Biochemist: The target is a DUF6624 domain-containing protein from Weeksellaceae.

Target sequence: MKKYGYPGKALVGDTLNTAVWYVIQHSELPIIEKYFPLIEQANKKGEVQTRHVAMMKDRMLMYQGKEQIYGTQGAGRLIIDPETHKEEWINFIWPIKNPEKVNELRRSVGIQMPVEEYAKSMEIDYSKKYTIEEIEKLKKKLDLPSIKTF

Starting binder: MFSVDSESFREDWKELEEILEIVFEEGLDSDEERKEAGERMLRILAKMDKEARKNGFSYFFSMI

Folding the sequences together gives this model.
Amino acid sequence: MKKYGYPGKALVGDTLNTAVWYVIQHSELPIIEKYFPLIEQANKKGEVQTRHVAMMKDRMLMYQGKEQIYGTQGAGRLIIDPETHKEEWINFIWPIKNPEKVNELRRSVGIQMPVEEYAKSMEIDYSKKYTIEEIEKLKKKLDLPSIKTF
Amino acid sequence: MFSVDSESFREDWKELEEILEIVFEEGLDSDEERKEAGERMLRILAKMDKEARKNGFSYFFSMI
Repeated sequence: MKKYGYPGKALVGDTLNTAVWYVIQHSELPIIEKYFPLIEQANKKGEVQTRHVAMMKDRMLMYQGKEQIYGTQGAGRLIIDPETHKEEWINFIWPIKNPEKVNELRRSVGIQMPVEEYAKSMEIDYSKKYTIEEIEKLKKKLDLPSIKTF
Repeated sequence: MFSVDSESFREDWKELEEILEIVFEEGLDSDEERKEAGERMLRILAKMDKEARKNGFSYFFSMI
């Protein structure tokens, strides 16, 4: 029988810490908010990587409808062209609070890859940027349940 | 956020939340208990990811 080796094989000694972070990171906002202070405390003790705290903060900001700090979060939308009726999935980097400083901030939390390279690796056209207001209008115009985050 | 709504998926999330509460509120003292809890959580996540993929969702639990 094939063992469950996907995330645990590389981190057998840190299995609980990895699982806990992953579960909280992908939970609904109330759960993230409940546990985020404890993740911050664990980071101060060296038990959680600083980049993982940054990713969780960005996730919270995104779910709160706010601009993210470190550019670690993205979203996808299904767009239907009203003239041609063609469907298109678009993926985009969630709006960033201070784009001119984002790469400095990323480096400060241990994320070496600039956001432009990250977007390219995710096949995201980072030249197309959205504001929170534009994204909220898209949600109201789309009569589709297909929304994903990554 | 994952948007598929199923009874099995909600039960799996409930179990993950219960394990979180044990970990943070009661604590797990032995290395073996901590390893077993982590492995259980990862197995549940893998089950949920497999179920999500059957319903046409990719990257739901992918690490970024």

Structural biologist: All structures and binding changes here are computed, and none has been checked by measurement.

Biochemist: Round one is G38->E, in the binder's second helix, where glycine grazes target T15, L16 and A19. What happens?

Structural biologist: The variant is predicted to bind worse. E38 reaches target L16, but the binder shifts and loses packing elsewhere. This spot probably has little room for a charged side chain.

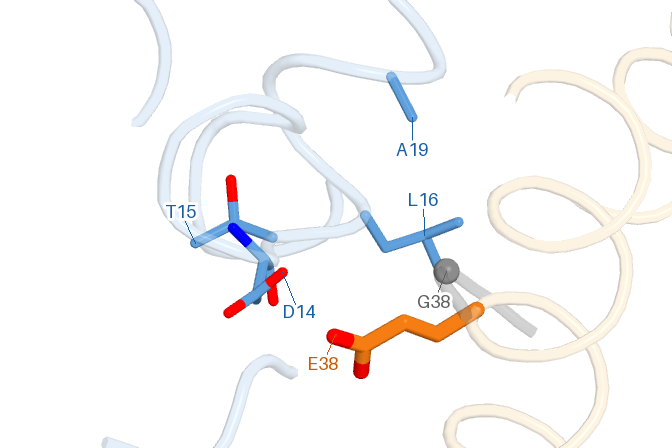
G38->E near target T15, L16 and A19, with the old side chain gray, the new one orange and target residues blue. Each close-up shows one of several predicted models, with close polar atoms joined by dashes; the discussion ignores those that don't recur across predictions.

Biochemist: What about M1->R, M41->W and I64->T? Binder M1 has no steady contact, M41 rests on target A19, V20 and V23, and I64 on target Y118.

Structural biologist: Predicted binding is far worse, with no reliable placement of the binder. Tryptophan may overcrowd the hydrophobic patch, though the mutations can't be separated.

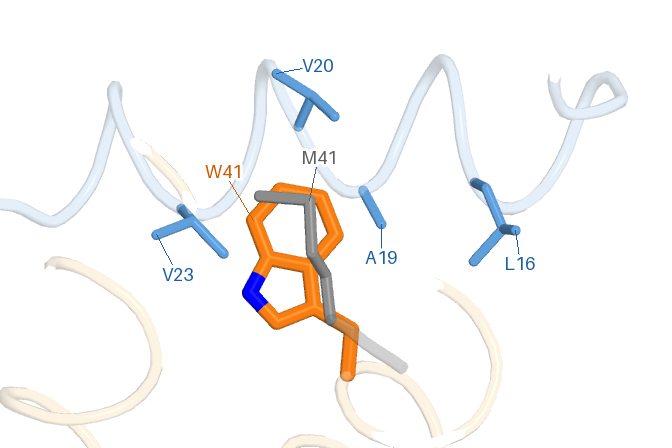
M41->W beside target A19, V20 and V23.

Biochemist: And R34->Y, where the binder's second helix leans on target L16?

Structural biologist: It is predicted to bind worse. Tyrosine hydrogen-bonds to target K2's backbone and meets Y4 and L11, but binder L20, V23 and M41 lose packing. The ring seems to pull the helices off their seat.

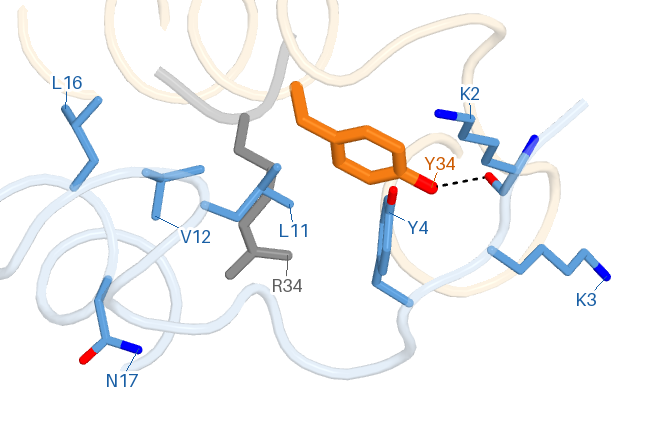
R34->Y near target K2, Y4, L11 and L16.

Biochemist: Next come L16->E, E39->D and L45->F. Binder L16, in the first helix, touches target V23; E39 brushes target T15; L45 covers target Y22 and V23.

Structural biologist: This is predicted to bind far worse, and no convincing complex emerges. Burying glutamate against valine is a plausible, unproven cause.

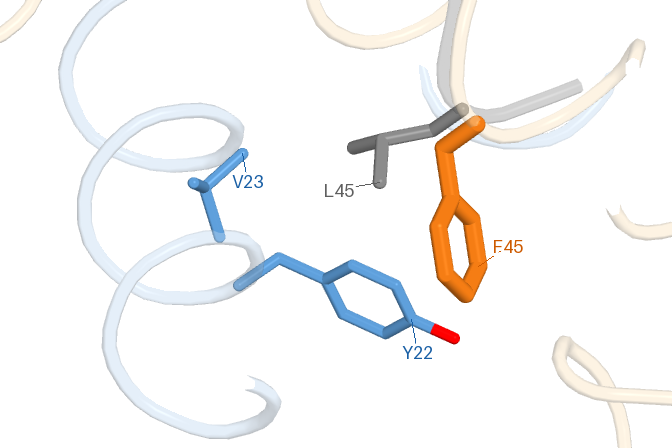
L45->F laid onto the earlier pose, beside target Y22 and V23.

Biochemist: How do the loop mutations S3->E and F61->T fare? Binder S3 is free, while F61 contacts target H26 and makes a backbone hydrogen bond to Y22.

Structural biologist: Predicted binding is about the same. E3 stays free and T61 only skims target M122, but binder F60 moves onto target Y22, perhaps compensating. The working design stays.

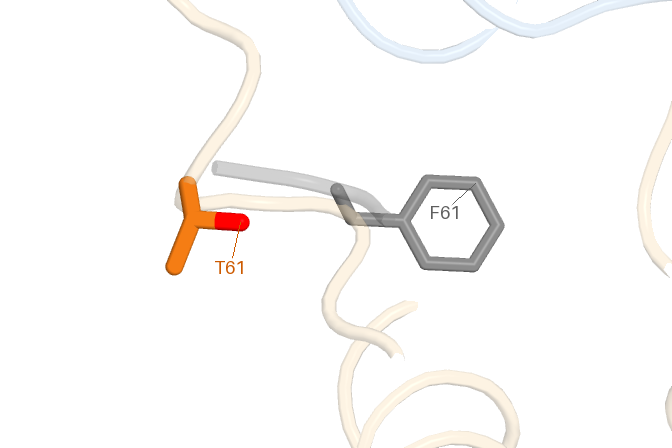
F61->T, with no target residue close enough to draw.

Biochemist: Suppose we combine R34->H and I64->M, replacing the residues on target L16 and Y118?

Structural biologist: The pair is predicted to bind worse. H34 moves to target L11, and M64 to A19 and Y22. The helices lose the same packing as with Y34, which casts suspicion on position 34.

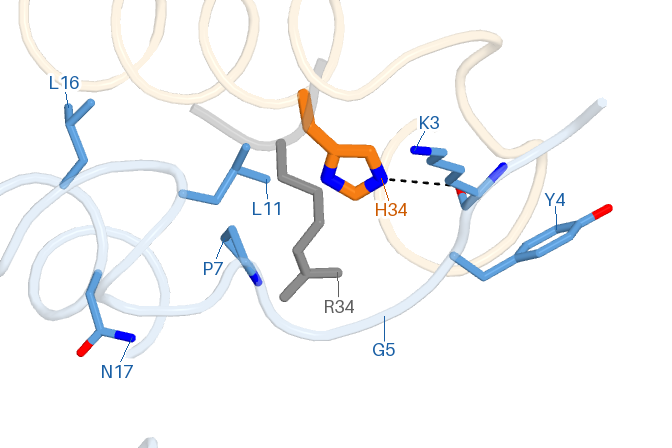
R34->H near target L11 and L16.

Biochemist: Then E25->K and L42->V? Binder E25, in the first helix, barely reaches target K34; L42, in the second, sits on target T15 and A19.

Structural biologist: No real change is predicted, so neither is kept. K25 finds no partner and the shorter V42 loosens its hold, possibly offset by binder M63 reaching target W21.

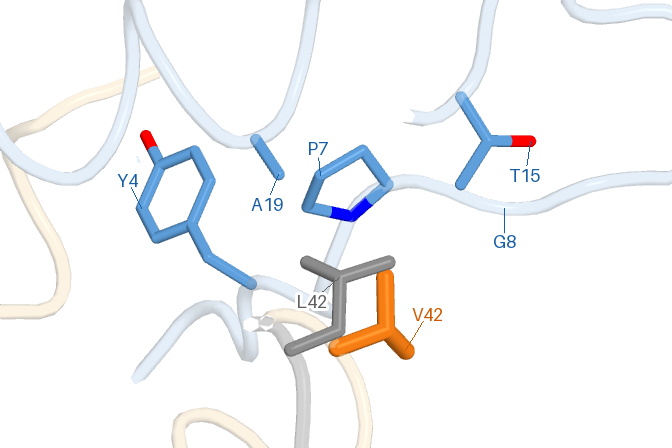
L42->V beside target T15 and A19.

Biochemist: What of S3->G, L45->F and I64->R? Binder S3 is unengaged, L45 lies on target Y22 and V23, and I64 on Y118.

Structural biologist: Predicted binding holds level, and the working design stands. F45 adds target H26, R64 merely grazes Y22, and G3 stays free. Phenylalanine looks tolerable at 45, pointing toward L16->E or E39->D in round four.

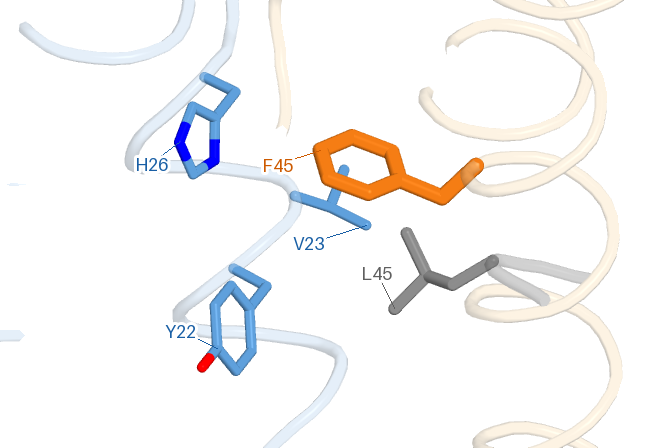
L45->F beside target Y22, V23 and H26.

Biochemist: Now M1->P, F24->L and D31->E. Only binder F24, in the first helix, has steady contacts: target V20, I24, Y35 and L38.

Structural biologist: This is predicted to bind better and becomes the working design. L24 meets target P7, V20 and Y35, while P1 and E31 have no steady partners. In the shifted pose, the backbones of binder V23 and L28 hydrogen-bond to target Y4, and binder E25 bonds to target Y35. The smaller leucine may permit that reseating, though no mutation is isolated.

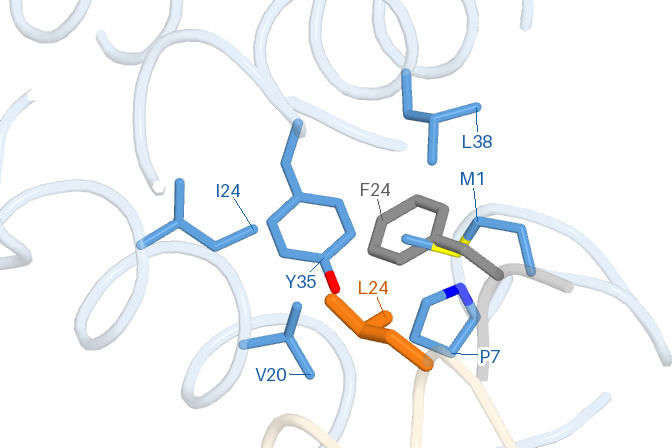
F24->L among target P7, V20, I24, Y35 and L38.

Biochemist: On that background, F9->E and L42->I? Binder F9, in the first helix, is unengaged; L42 touches target T15 and A19.

Structural biologist: The prediction is essentially unchanged, so both are dropped. E9 stays free and I42 retains target A19. Position 42 seems to accept various branched hydrophobic residues.

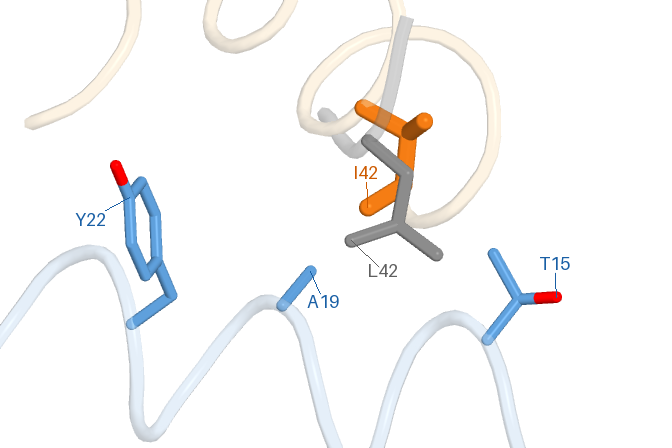
L42->I near target T15, A19 and Y22.

Biochemist: How about L24->D and R34->K? Binder L24 sits on target P7, V20 and Y35; R34 now contacts target L11, V12 and L16 and hydrogen-bonds to L11's backbone.

Structural biologist: Together they are predicted to bind worse. D24 hydrogen-bonds to target Y35 but leaves P7 and V20, and K34 keeps only L16. Aspartate likely suits this greasy patch poorly, and lysine lacks arginine's broad bonding tip.

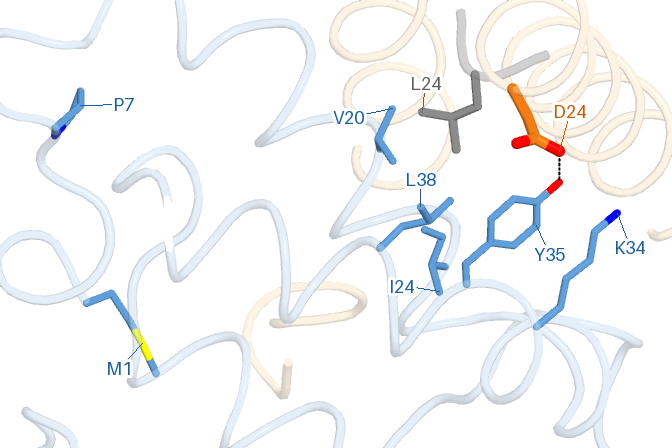
L24->D near target P7, V20 and Y35.

Biochemist: And W13->N, R34->V and E39->Q? Binder W13, in the first helix, covers target V23, H26 and S27; R34 holds target L11, V12 and L16; E39 skims T15.

Structural biologist: Far worse binding is predicted. N13 only brushes target P145, V34 moves to Y4, P7 and L11, and Q39 meets L16. Losing the tryptophan ring and the arginine together probably unseats the helices.

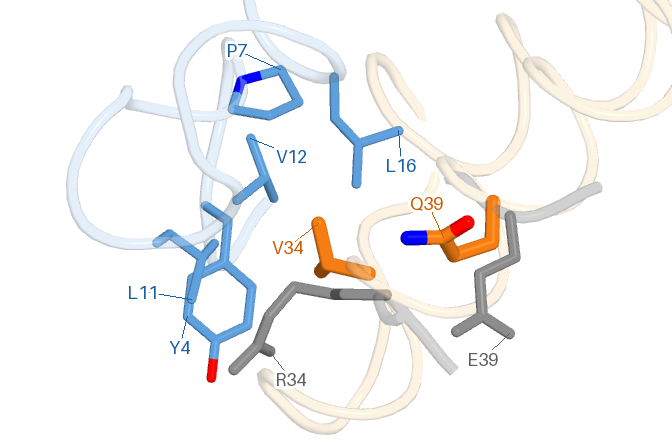
R34->V and E39->Q near target Y4, P7, L11 and L16.

Biochemist: What does V4->F do, at a binder loop position with no steady contact?

Structural biologist: It is predicted to bind better and joins the working design. F4 has no lasting partner either, so the contacts don't explain the gain.

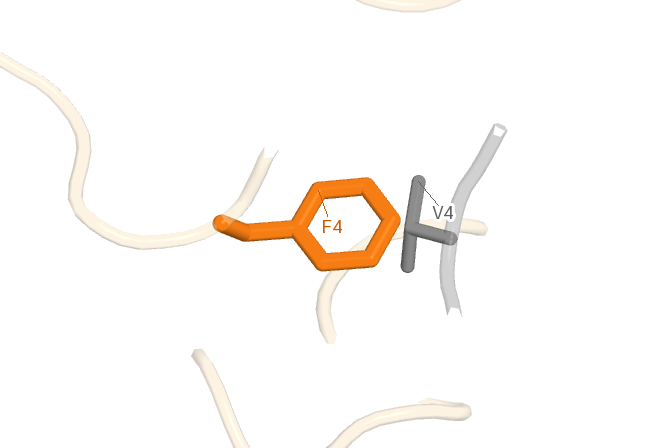
V4->F, with no target residue close enough to draw.

Biochemist: Next, S3->Y and E25->M. Binder S3 grazes target P145, S146 and I147; E25 now forms a salt bridge with target K34 and a hydrogen bond with Y35.

Structural biologist: The prediction is for worse binding. Y3 finds target L144, and M25 rests on Y35. Methionine can't supply those polar bonds; binder E21 takes them over, perhaps at the cost of displacing the helix.

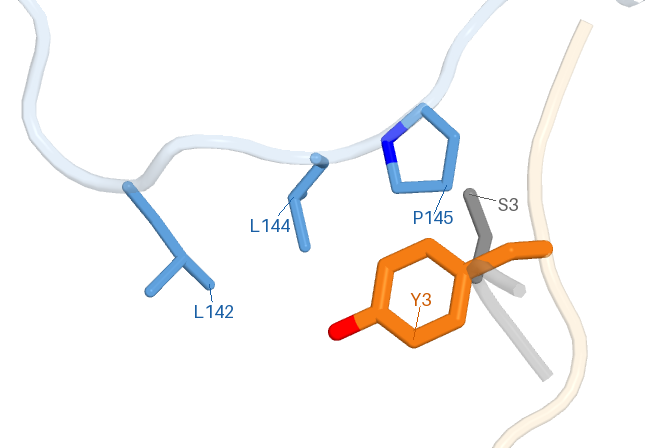
S3->Y near target L142, L144 and P145.

Biochemist: What about F2->I and I64->M at the binder's ends, where F2 lies on target H26 and I64 on Y118?

Structural biologist: That variant is predicted to bind worse. I2 makes no steady contact, and M64 strays to target W21 and Y22. Both ends give up their original footholds, and either loss could matter.

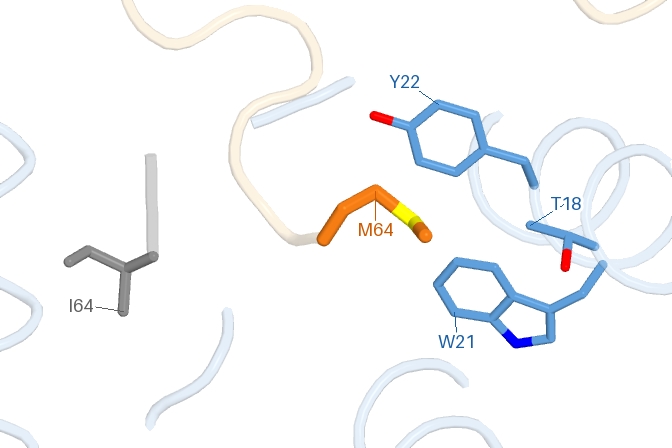
I64->M near target T18, W21 and Y22.

Biochemist: Consider S3->V, E25->V and Y59->M. Binder S3 skims target P145 to I147, E25 bonds to target K34 and Y35, and Y59, in the tail, makes a backbone hydrogen bond to H26.

Structural biologist: These are predicted to bind far worse. V3 and M59 are unattached, and V25 scarcely reaches target Y35. Losing polar links from both helix and tail is a likely cause.

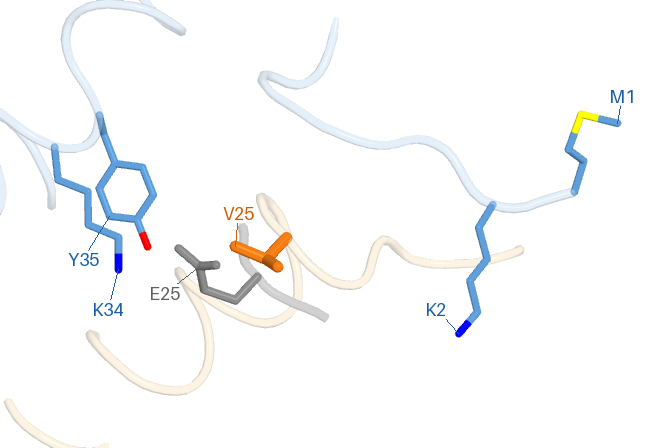
E25->V near target K34 and Y35.

Biochemist: And M63->N with I64->Q? Binder M63 has no steady partner, and I64 touches target Y118.

Structural biologist: This is predicted to bind better, and both enter the working design. Q64 keeps target Y118, packs against T72, and hydrogen-bonds to T72's backbone and to R106; N63 just brushes M113. Glutamine's amide can donate and accept hydrogen bonds, which probably suits this partly polar site, though N63 may contribute.

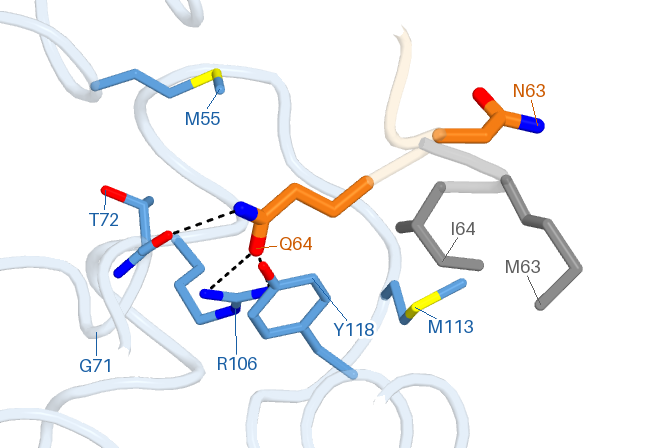
I64->Q and M63->N near target T72, R106, M113 and Y118.

Biochemist: What about E17->L and D49->H, one in each binder helix, neither with a steady contact?

Structural biologist: Predicted binding barely moves, and neither is kept. L17 grazes target V23, S27 and I31, while H49 stays free. Extra packing elsewhere may balance lost hydrogen bonds to target Y4 and L11.

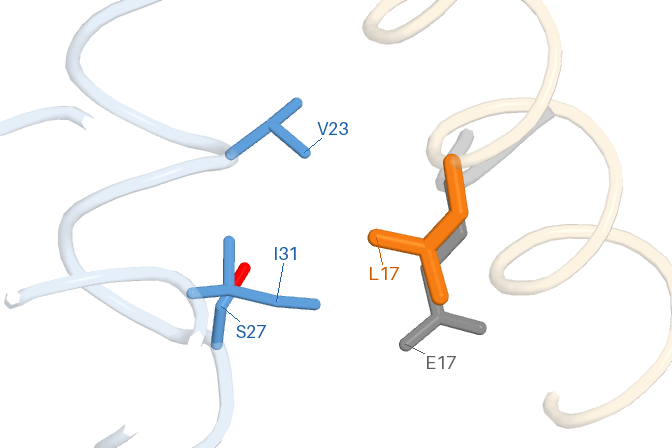
E17->L near target V23, S27 and I31.

Biochemist: And F2->R, E26->I and Y59->W? Binder F2 and Y59 engage target H26, and E26, in the first helix, brushes target M1 and K3.

Structural biologist: The combination is predicted to bind worse. R2 forms a salt bridge with target E28, I26 grazes K3, and W59 only skims H26 and F150. The new charge pair apparently can't repay the weakened hold on H26.

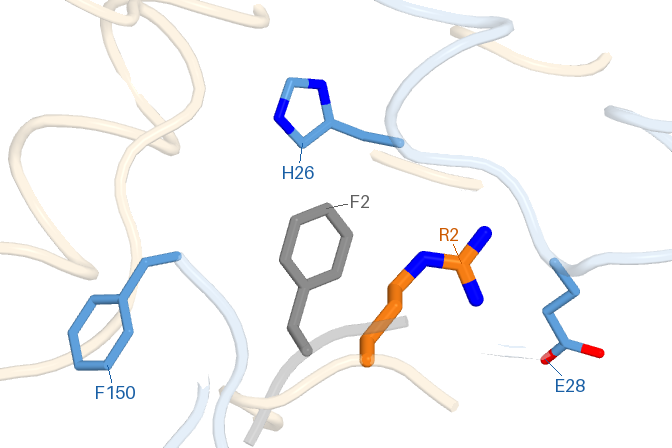
F2->R near target H26, E28 and F150.

Biochemist: Which design comes out on top?

Structural biologist: The one carrying M1->P, V4->F, F24->L, D31->E, M63->N and I64->Q. It is predicted to bind far better than the start, with a confidently modelled interface.

Final binder: PFSFDSESFREDWKELEEILEIVLEEGLDSEEERKEAGERMLRILAKMDKEARKNGFSYFFSNQ

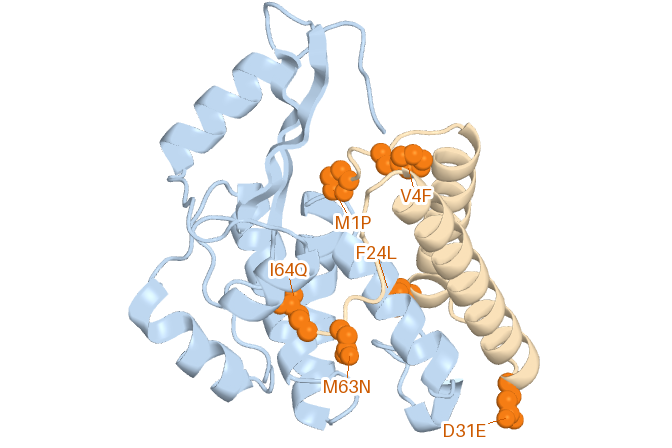
The final complex, with the target pale blue, the binder pale orange and side chains that differ from the start as orange spheres.

Biochemist: So what does this target want?

Structural biologist: The predictions favor a hydrophobic face, binder L16, L20, V23, L24, M41, L42 and L45, over the target's helical surface from T15 to I24, with some latitude at 42 and 45. They favor aromatic binder residues at 2 and 13 against target H26, and phenylalanine at 4 for reasons unclear.

Around that core, they favor arginine at binder position 34 by target L11, glutamate at 25 once it can reach target K34 and Y35, and glutamine at 64 by target T72, R106 and Y118. They disfavor acidic residues at binder positions 16, 24 and 38, tryptophan at 41, and replacing R34 or Y59, although most of that evidence comes from combined mutations.